# Fitting a helical minibinder to an acidic face of a lipocalin

A surface that mixes exposed hydrophobic side chains with carboxylates sets a binder two tasks: covering the nonpolar patches and accommodating the charges around them. This site, on a lipocalin family protein from Psychroserpens algicola, posed both, with phenylalanines and isoleucines lying among aspartates and glutamates on its strands and loops.

The target sequence, possibly a single domain of the protein: MKTIKHLGLLVLALLTINCSGDDDNNSDGELTVRELLISGKWYNESVTPGSYTDCEKMSYIQFSNNGTFTIENFEIVAGNCESFGINTASFTLTNNTDITISFEGDTINAEIISITENLLTINTDNDETVVFDKIEG

The starting minibinder, 82 residues long: NEEAKKILKIVEEAFEKVRELFKKEKEKGNSKKGISFWEIMKLGRLRRLISELVEEDPDDEEIILKYYKAFLKILEKILKAQ

All structures and outcomes here came from computational prediction, and none was tested experimentally.

In the starting model, the binder's helix 2 lay across target Phe69, Phe84, Ile101 and Phe103. Helix 1 met the region around target Asp106, and helix 3 reached target Val77 and Glu82. Each design was made from the best one so far, the incumbent, and compared with it. Substitutions always refer to the binder.

## Design 1: Trp38Phe and Lys42Thr

Trp38Phe with Lys42Thr ranked far worse than the starting design. On helix 2, Trp38 had rested against target Phe69, Ile71 and Ile101, while Lys42 had formed salt bridges with target Glu56 and Glu75. The variant could not be placed reliably on the target. A smaller ring and a lost charge were both plausible causes, but their effects could not be separated.

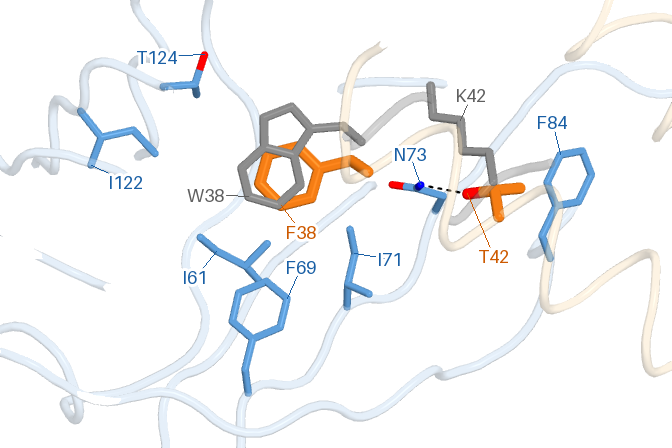
Trp38Phe and Lys42Thr near target Phe69, Ile71 and Asn73, with old side chains gray, new ones orange and target residues blue. Here and below, any dashes link polar atoms that lie close in one sampled model; the text follows the consensus of the predictions, so the two can differ.

## Design 2: Tyr67Trp

Tyr67Trp ranked far better and became the incumbent. On helix 3, the tyrosine had contacted target Val77 and hydrogen-bonded to target Glu82. Tryptophan gave up that bond but reached both Val77 and Phe84 of the target, suggesting that wider nonpolar coverage was worth more here. Elsewhere, binder Trp38 exchanged its contact with target Ile71 for a hydrogen bond to target Glu128.

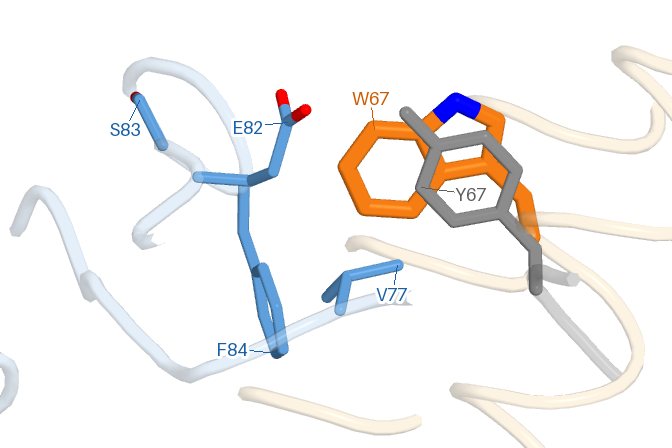
Tyr67Trp beside target Val77, Glu82 and Phe84.

## Design 3: Phe37Arg and Arg45Asn

Together, Phe37Arg and Arg45Asn in helix 2 were predicted to be harmful. Phe37 had covered a patch including target Ile101, Phe103 and Ile108; of these, arginine kept only Ile108, while pairing with target Asp125. The shorter Asn45 lost the hydrogen bond from Arg45 to the backbone of target Phe84. The new salt bridge apparently did not repay the combined losses.

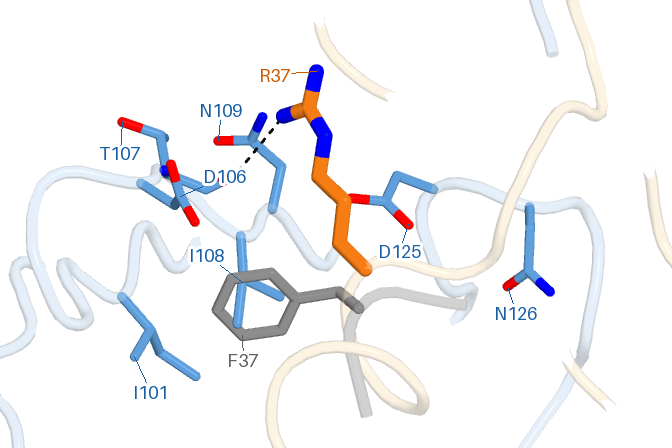
Phe37Arg among target Ile101, Asp106, Ile108 and Asp125.

## Design 4: Leu46Ala

With Leu46Ala, the design ranked far worse. Both side chains touched target Phe84 from helix 2, but a methyl group offers an aromatic ring much less surface than leucine does. Binder Phe37 also lost contact with target Phe103, Asp106 and Thr107, so trimming this position may have changed how the whole helix sat.

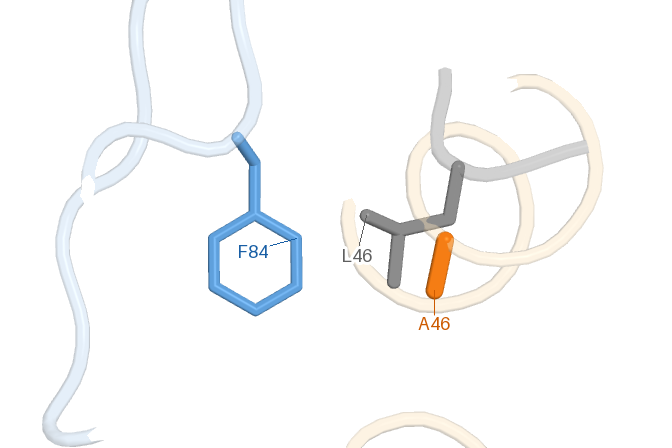
Leu46Ala next to target Phe84.

## Design 5: Arg19Thr and Leu46Ile

The pairing of Arg19Thr and Leu46Ile was predicted to be very harmful. Arg19, on helix 1, had bonded to the backbone of target Glu104 and paired with target Asp106, and Leu46 had leaned on target Phe84. No dependable binding geometry emerged. Both new residues branch at the beta carbon, which helices tend to disfavor, but either could have been responsible.

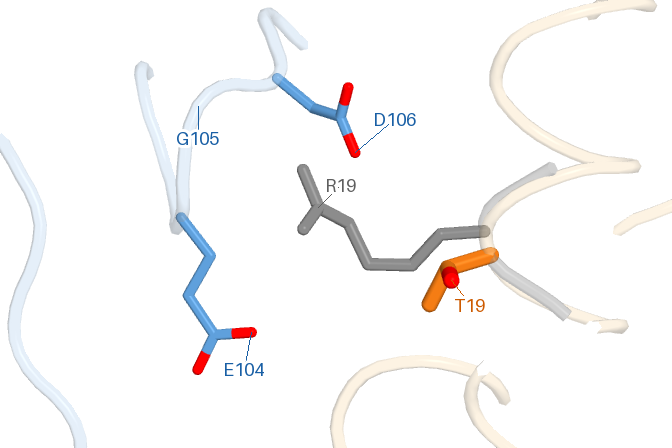
Arg19Thr near target Glu104, Gly105 and Asp106.

## Design 6: Ser31Pro

Ser31Pro ranked about level with the incumbent and was not kept. Neither residue made a lasting contact with the target from this binder loop. Proline restricts the backbone, and the loop seemed to accept that without benefiting.

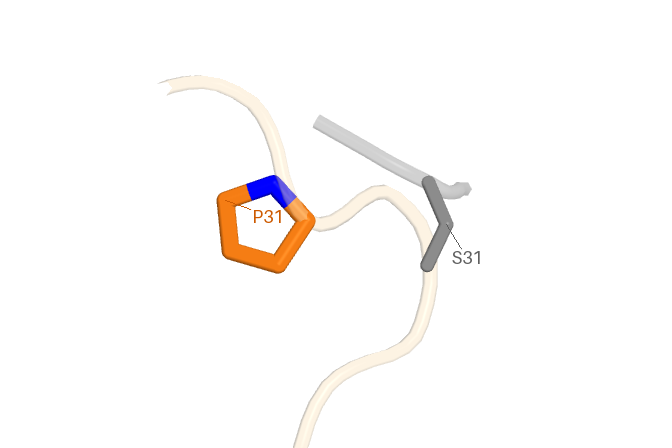
Ser31Pro, with no target residue near enough to draw.

## Design 7: Arg19Ala

Arg19Ala was predicted to be harmless, leaving the incumbent in place. Alanine lost the arginine's hydrogen bond and salt bridge and only grazed target Asp106. New contacts from binder Lys23 to target Asp106 and from binder Arg48 to target Asn87 may have compensated. Loss of the arginine alone was therefore an unlikely explanation for design 5.

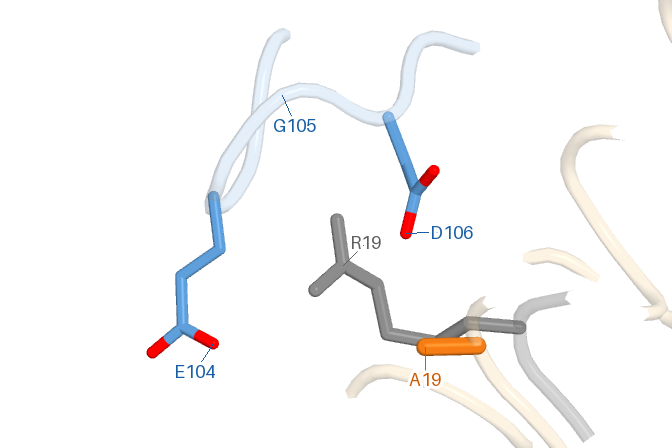
Arg19Ala beside target Glu104, Gly105 and Asp106.

## Design 8: Lys26Tyr and Phe37Leu

Combining Lys26Tyr with Phe37Leu gave a far worse ranking. From helix 1, Lys26 had bonded to the backbone of target Thr107 and paired with target Asp125, close to the patch under binder Phe37. The modelled complex was too uncertain to read new contacts from. Removing a positive charge and a flat ring together may have loosened this end of the interface.

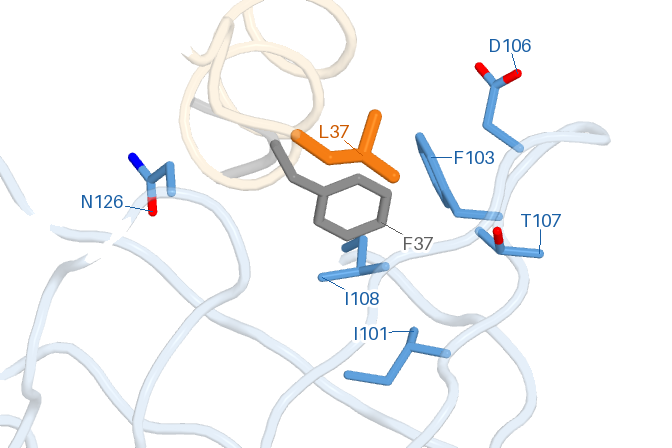
Phe37Leu among target Ile101, Phe103 and Ile108.

## Design 9: Lys66Gln

On its own, Lys66Gln ranked far worse. The helix 3 lysine had lain against target Val77 and formed a salt bridge with target Glu82, whereas glutamine touched only target Ala78. Lysine probably suited this spot because it supplies both a hydrocarbon stem for the valine and a charged tip for the glutamate.

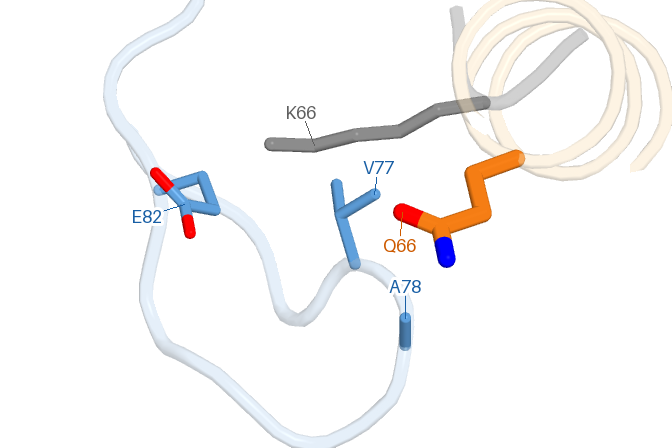
Lys66Gln with target Val77, Ala78 and Glu82.

## Design 10: Phe22Arg and Lys77Arg

Phe22Arg and Lys77Arg were predicted to be helpful, and both joined Trp67 in the new incumbent. On helix 1, Phe22 had simply rested against target Asp106. Arginine kept that contact and added a salt bridge to it, plus hydrogen bonds to the target's Thr107 backbone and Asn126. On helix 3, Lys77 had lacked a steady partner in the previous incumbent, while Arg77 paired with target Glu75. Both substitutions matched a guanidinium group to a carboxylate, and neither could be credited alone.

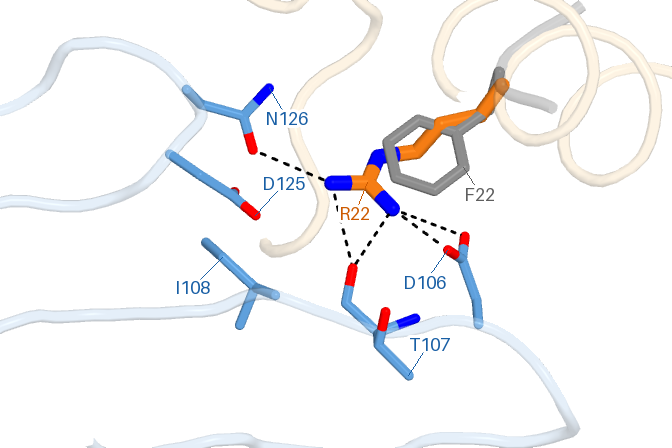
Phe22Arg near target Asp106, Thr107 and Asn126.

## Design 11: Ile74Val

The ranking was essentially unchanged by Ile74Val, which was not carried forward. Isoleucine on helix 3 had pressed against target Phe84, and valine, one carbon smaller, scarcely reached it. This particular contact with the ring seemed to contribute little.

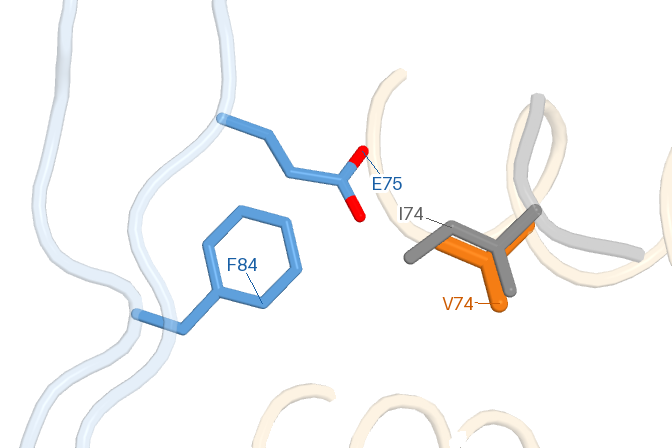
Ile74Val near target Glu75 and Phe84.

## Design 12: Phe37Met and Arg77Glu

The design carrying Phe37Met and Arg77Glu ranked worse. Methionine retained contact with target Phe103, Asp106 and Ile108 but lost Ile101 and Thr107. Glu77 put a negative charge beside target Glu75, where there had been a salt bridge. Repulsion, thinner coverage of the patch, or both could have accounted for the decline.

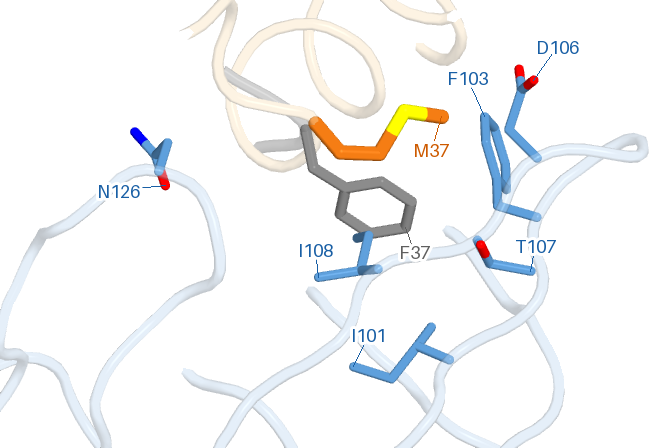
Phe37Met among target Ile101, Phe103, Asp106 and Ile108.

## Design 13: Ile74Val and Leu75Tyr

Ile74Val with Leu75Tyr was predicted to be harmless, and the incumbent stood. Val74 again only brushed target Phe84, and neither leucine nor tyrosine at binder position 75 engaged the target consistently. This stretch of helix 3 appeared tolerant of changes in size.

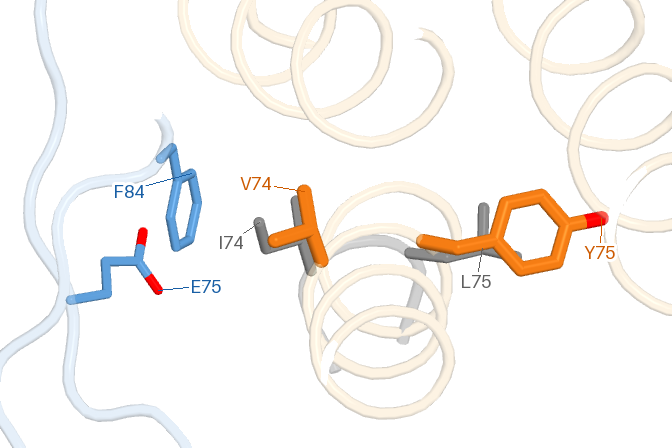
Ile74Val and Leu75Tyr with target Glu75 and Phe84.

## Design 14: Lys73Arg

Lys73Arg ranked about the same and was not adopted. The helix 3 lysine had made only glancing contact with target Ile76, while arginine bonded to that residue's backbone and paired with target Glu75. These gains did not explain the flat result, although binder Lys42 and Arg77 already served that glutamate, perhaps leaving little for another cation to add.

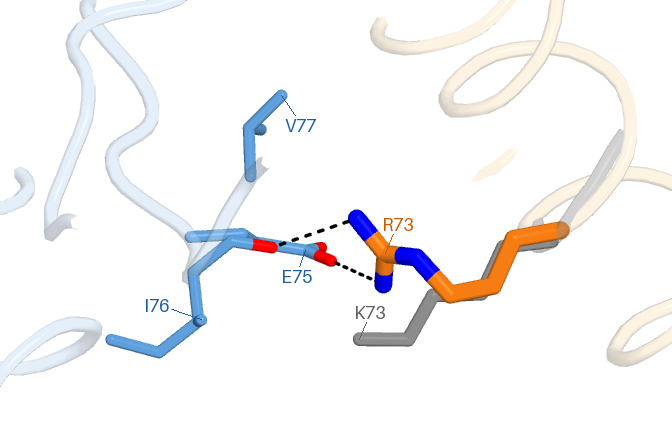
Lys73Arg beside target Glu75, Ile76 and Val77.

## Design 15: Gly44Val and Ala81Ser

Introducing Gly44Val and Ala81Ser made no appreciable difference to the ranking, so neither was kept. On helix 2, valine settled against target Phe103, which glycine had hardly reached. Binder position 81, on helix 3, had no steady target contact either way. Binder Trp38 lost contact with target Phe69 and Ile101, so packing may have been redistributed without a net gain.

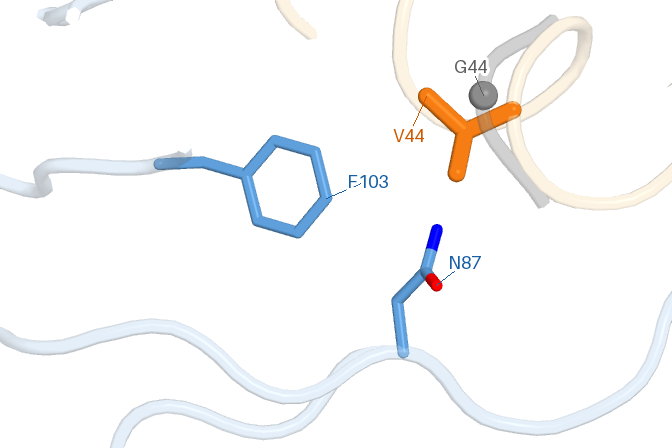
Gly44Val next to target Asn87 and Phe103.

## Design 16: Lys26Phe and Lys42Met

Lys26Phe plus Lys42Met was predicted to be harmful. Phenylalanine could not replace the hydrogen bonds from Lys26 to target Thr107. Methionine preserved the contacts of Lys42 with target Asn73 and Phe84 but lost the salt bridge to target Glu75. This suggested that at least one of the two amino groups mattered.

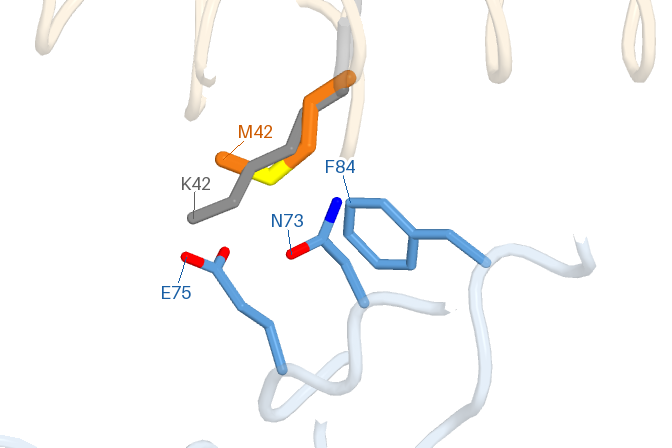
Lys42Met among target Asn73, Glu75 and Phe84.

## Design 17: Ser31Pro

Tried on the newer incumbent, Ser31Pro again ranked about the same and was left out. The binder's loop serine now lay just within reach of target Asp125, Asn126 and Asp127, and proline skimmed the first two. Such marginal contacts probably left little to gain or lose.

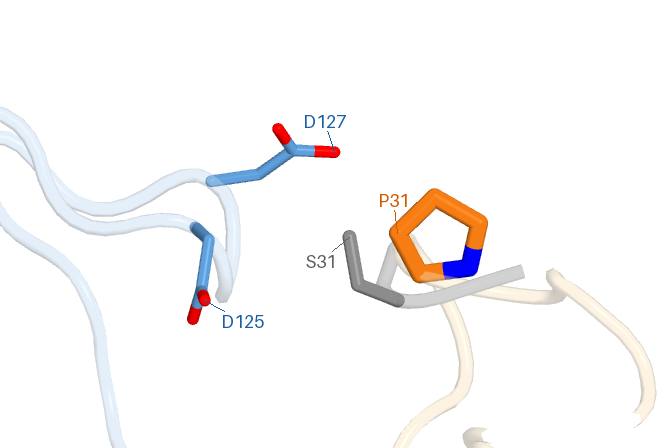
Ser31Pro near target Asp125 and Asp127.

## Design 18: Arg22Lys and Leu46Lys

A worse ranking followed Arg22Lys and Leu46Lys. The binder adopted a different pose, in which Lys22 kept none of the arginine's contacts with target Asp106, Thr107 and Asn126. Lys46 bonded to the backbone of target Asn126, whereas leucine had met target Phe84. A charge at a nonpolar contact, the loss of arginine's hydrogen bonds, or both may have prompted the move.

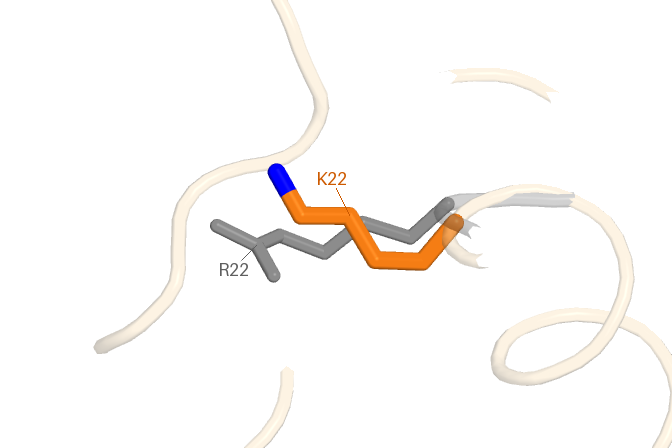
Arg22Lys with the old binder laid onto the new pose and no target residue near enough to draw.

## Design 19: Leu46Met

Leu46Met ranked worse than the incumbent. Methionine met target Phe84 just as leucine had, so the contacts offered no explanation. Possibly leucine's branched shape fitted the ring better than a flexible, unbranched chain.

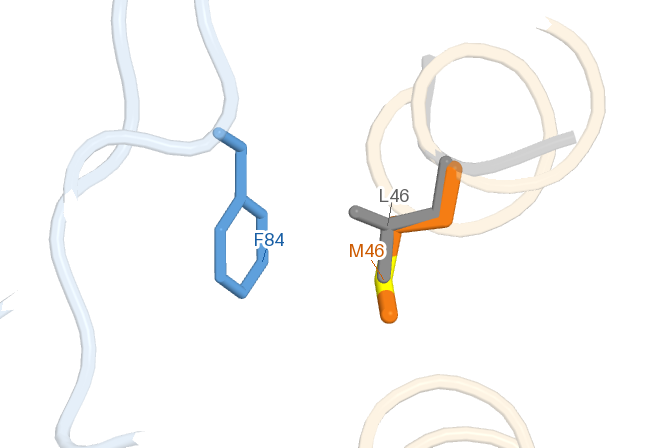
Leu46Met beside target Phe84.

## The final design

The best design overall was design 10, which carried Phe22Arg, Tyr67Trp and Lys77Arg. It ranked far better than the start, and its interface was predicted with confidence.

Its sequence: NEEAKKILKIVEEAFEKVRELRKKEKEKGNSKKGISFWEIMKLGRLRRLISELVEEDPDDEEIILKWYKAFLKILERILKAQ

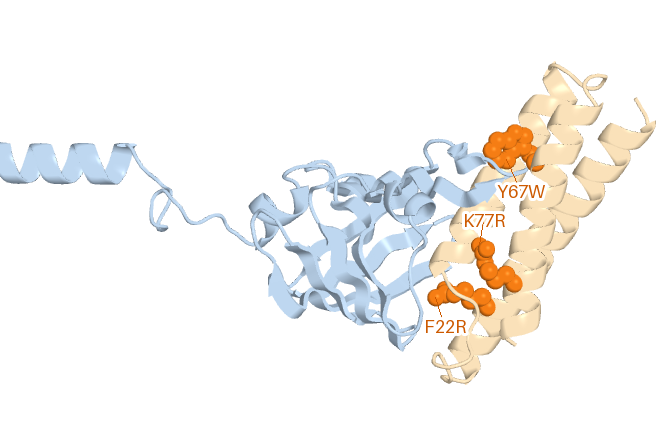
The whole final complex, with the target pale blue, the binder pale orange and side chains that differ from the start as orange spheres.

## What this target wants from a binder

The predictions favored well-fitted nonpolar side chains around target Phe84. Single substitutions gave the clearest evidence: tryptophan far outranked tyrosine at binder position 67, and leucine outranked both alanine and methionine at 46. Nearby, lysine was strongly preferred to glutamine at 66, facing target Val77 and Glu82. Binder Phe37 and Trp38 covered the patch around target Ile101, and large aromatics looked preferable there, though neither was changed alone.

Around these patches, the predictions favored long, positively charged hydrogen-bond donors: binder Arg22 and Lys26 near target Asp106 and Thr107, binder Lys42 and Arg77 at target Glu75, and binder Arg45 at the backbone of target Phe84. That evidence came from paired substitutions. Not every salt bridge counted, since removing one at binder position 19 or adding one at 73 changed little. Binder positions 31, 44, 74, 75 and 81 also tolerated what was tried.

The predictions argued against reshaping binder Leu46 or neutralizing Lys66 and, less directly, against replacing the helix 2 aromatics or facing the target's carboxylates with nonpolar or acidic side chains.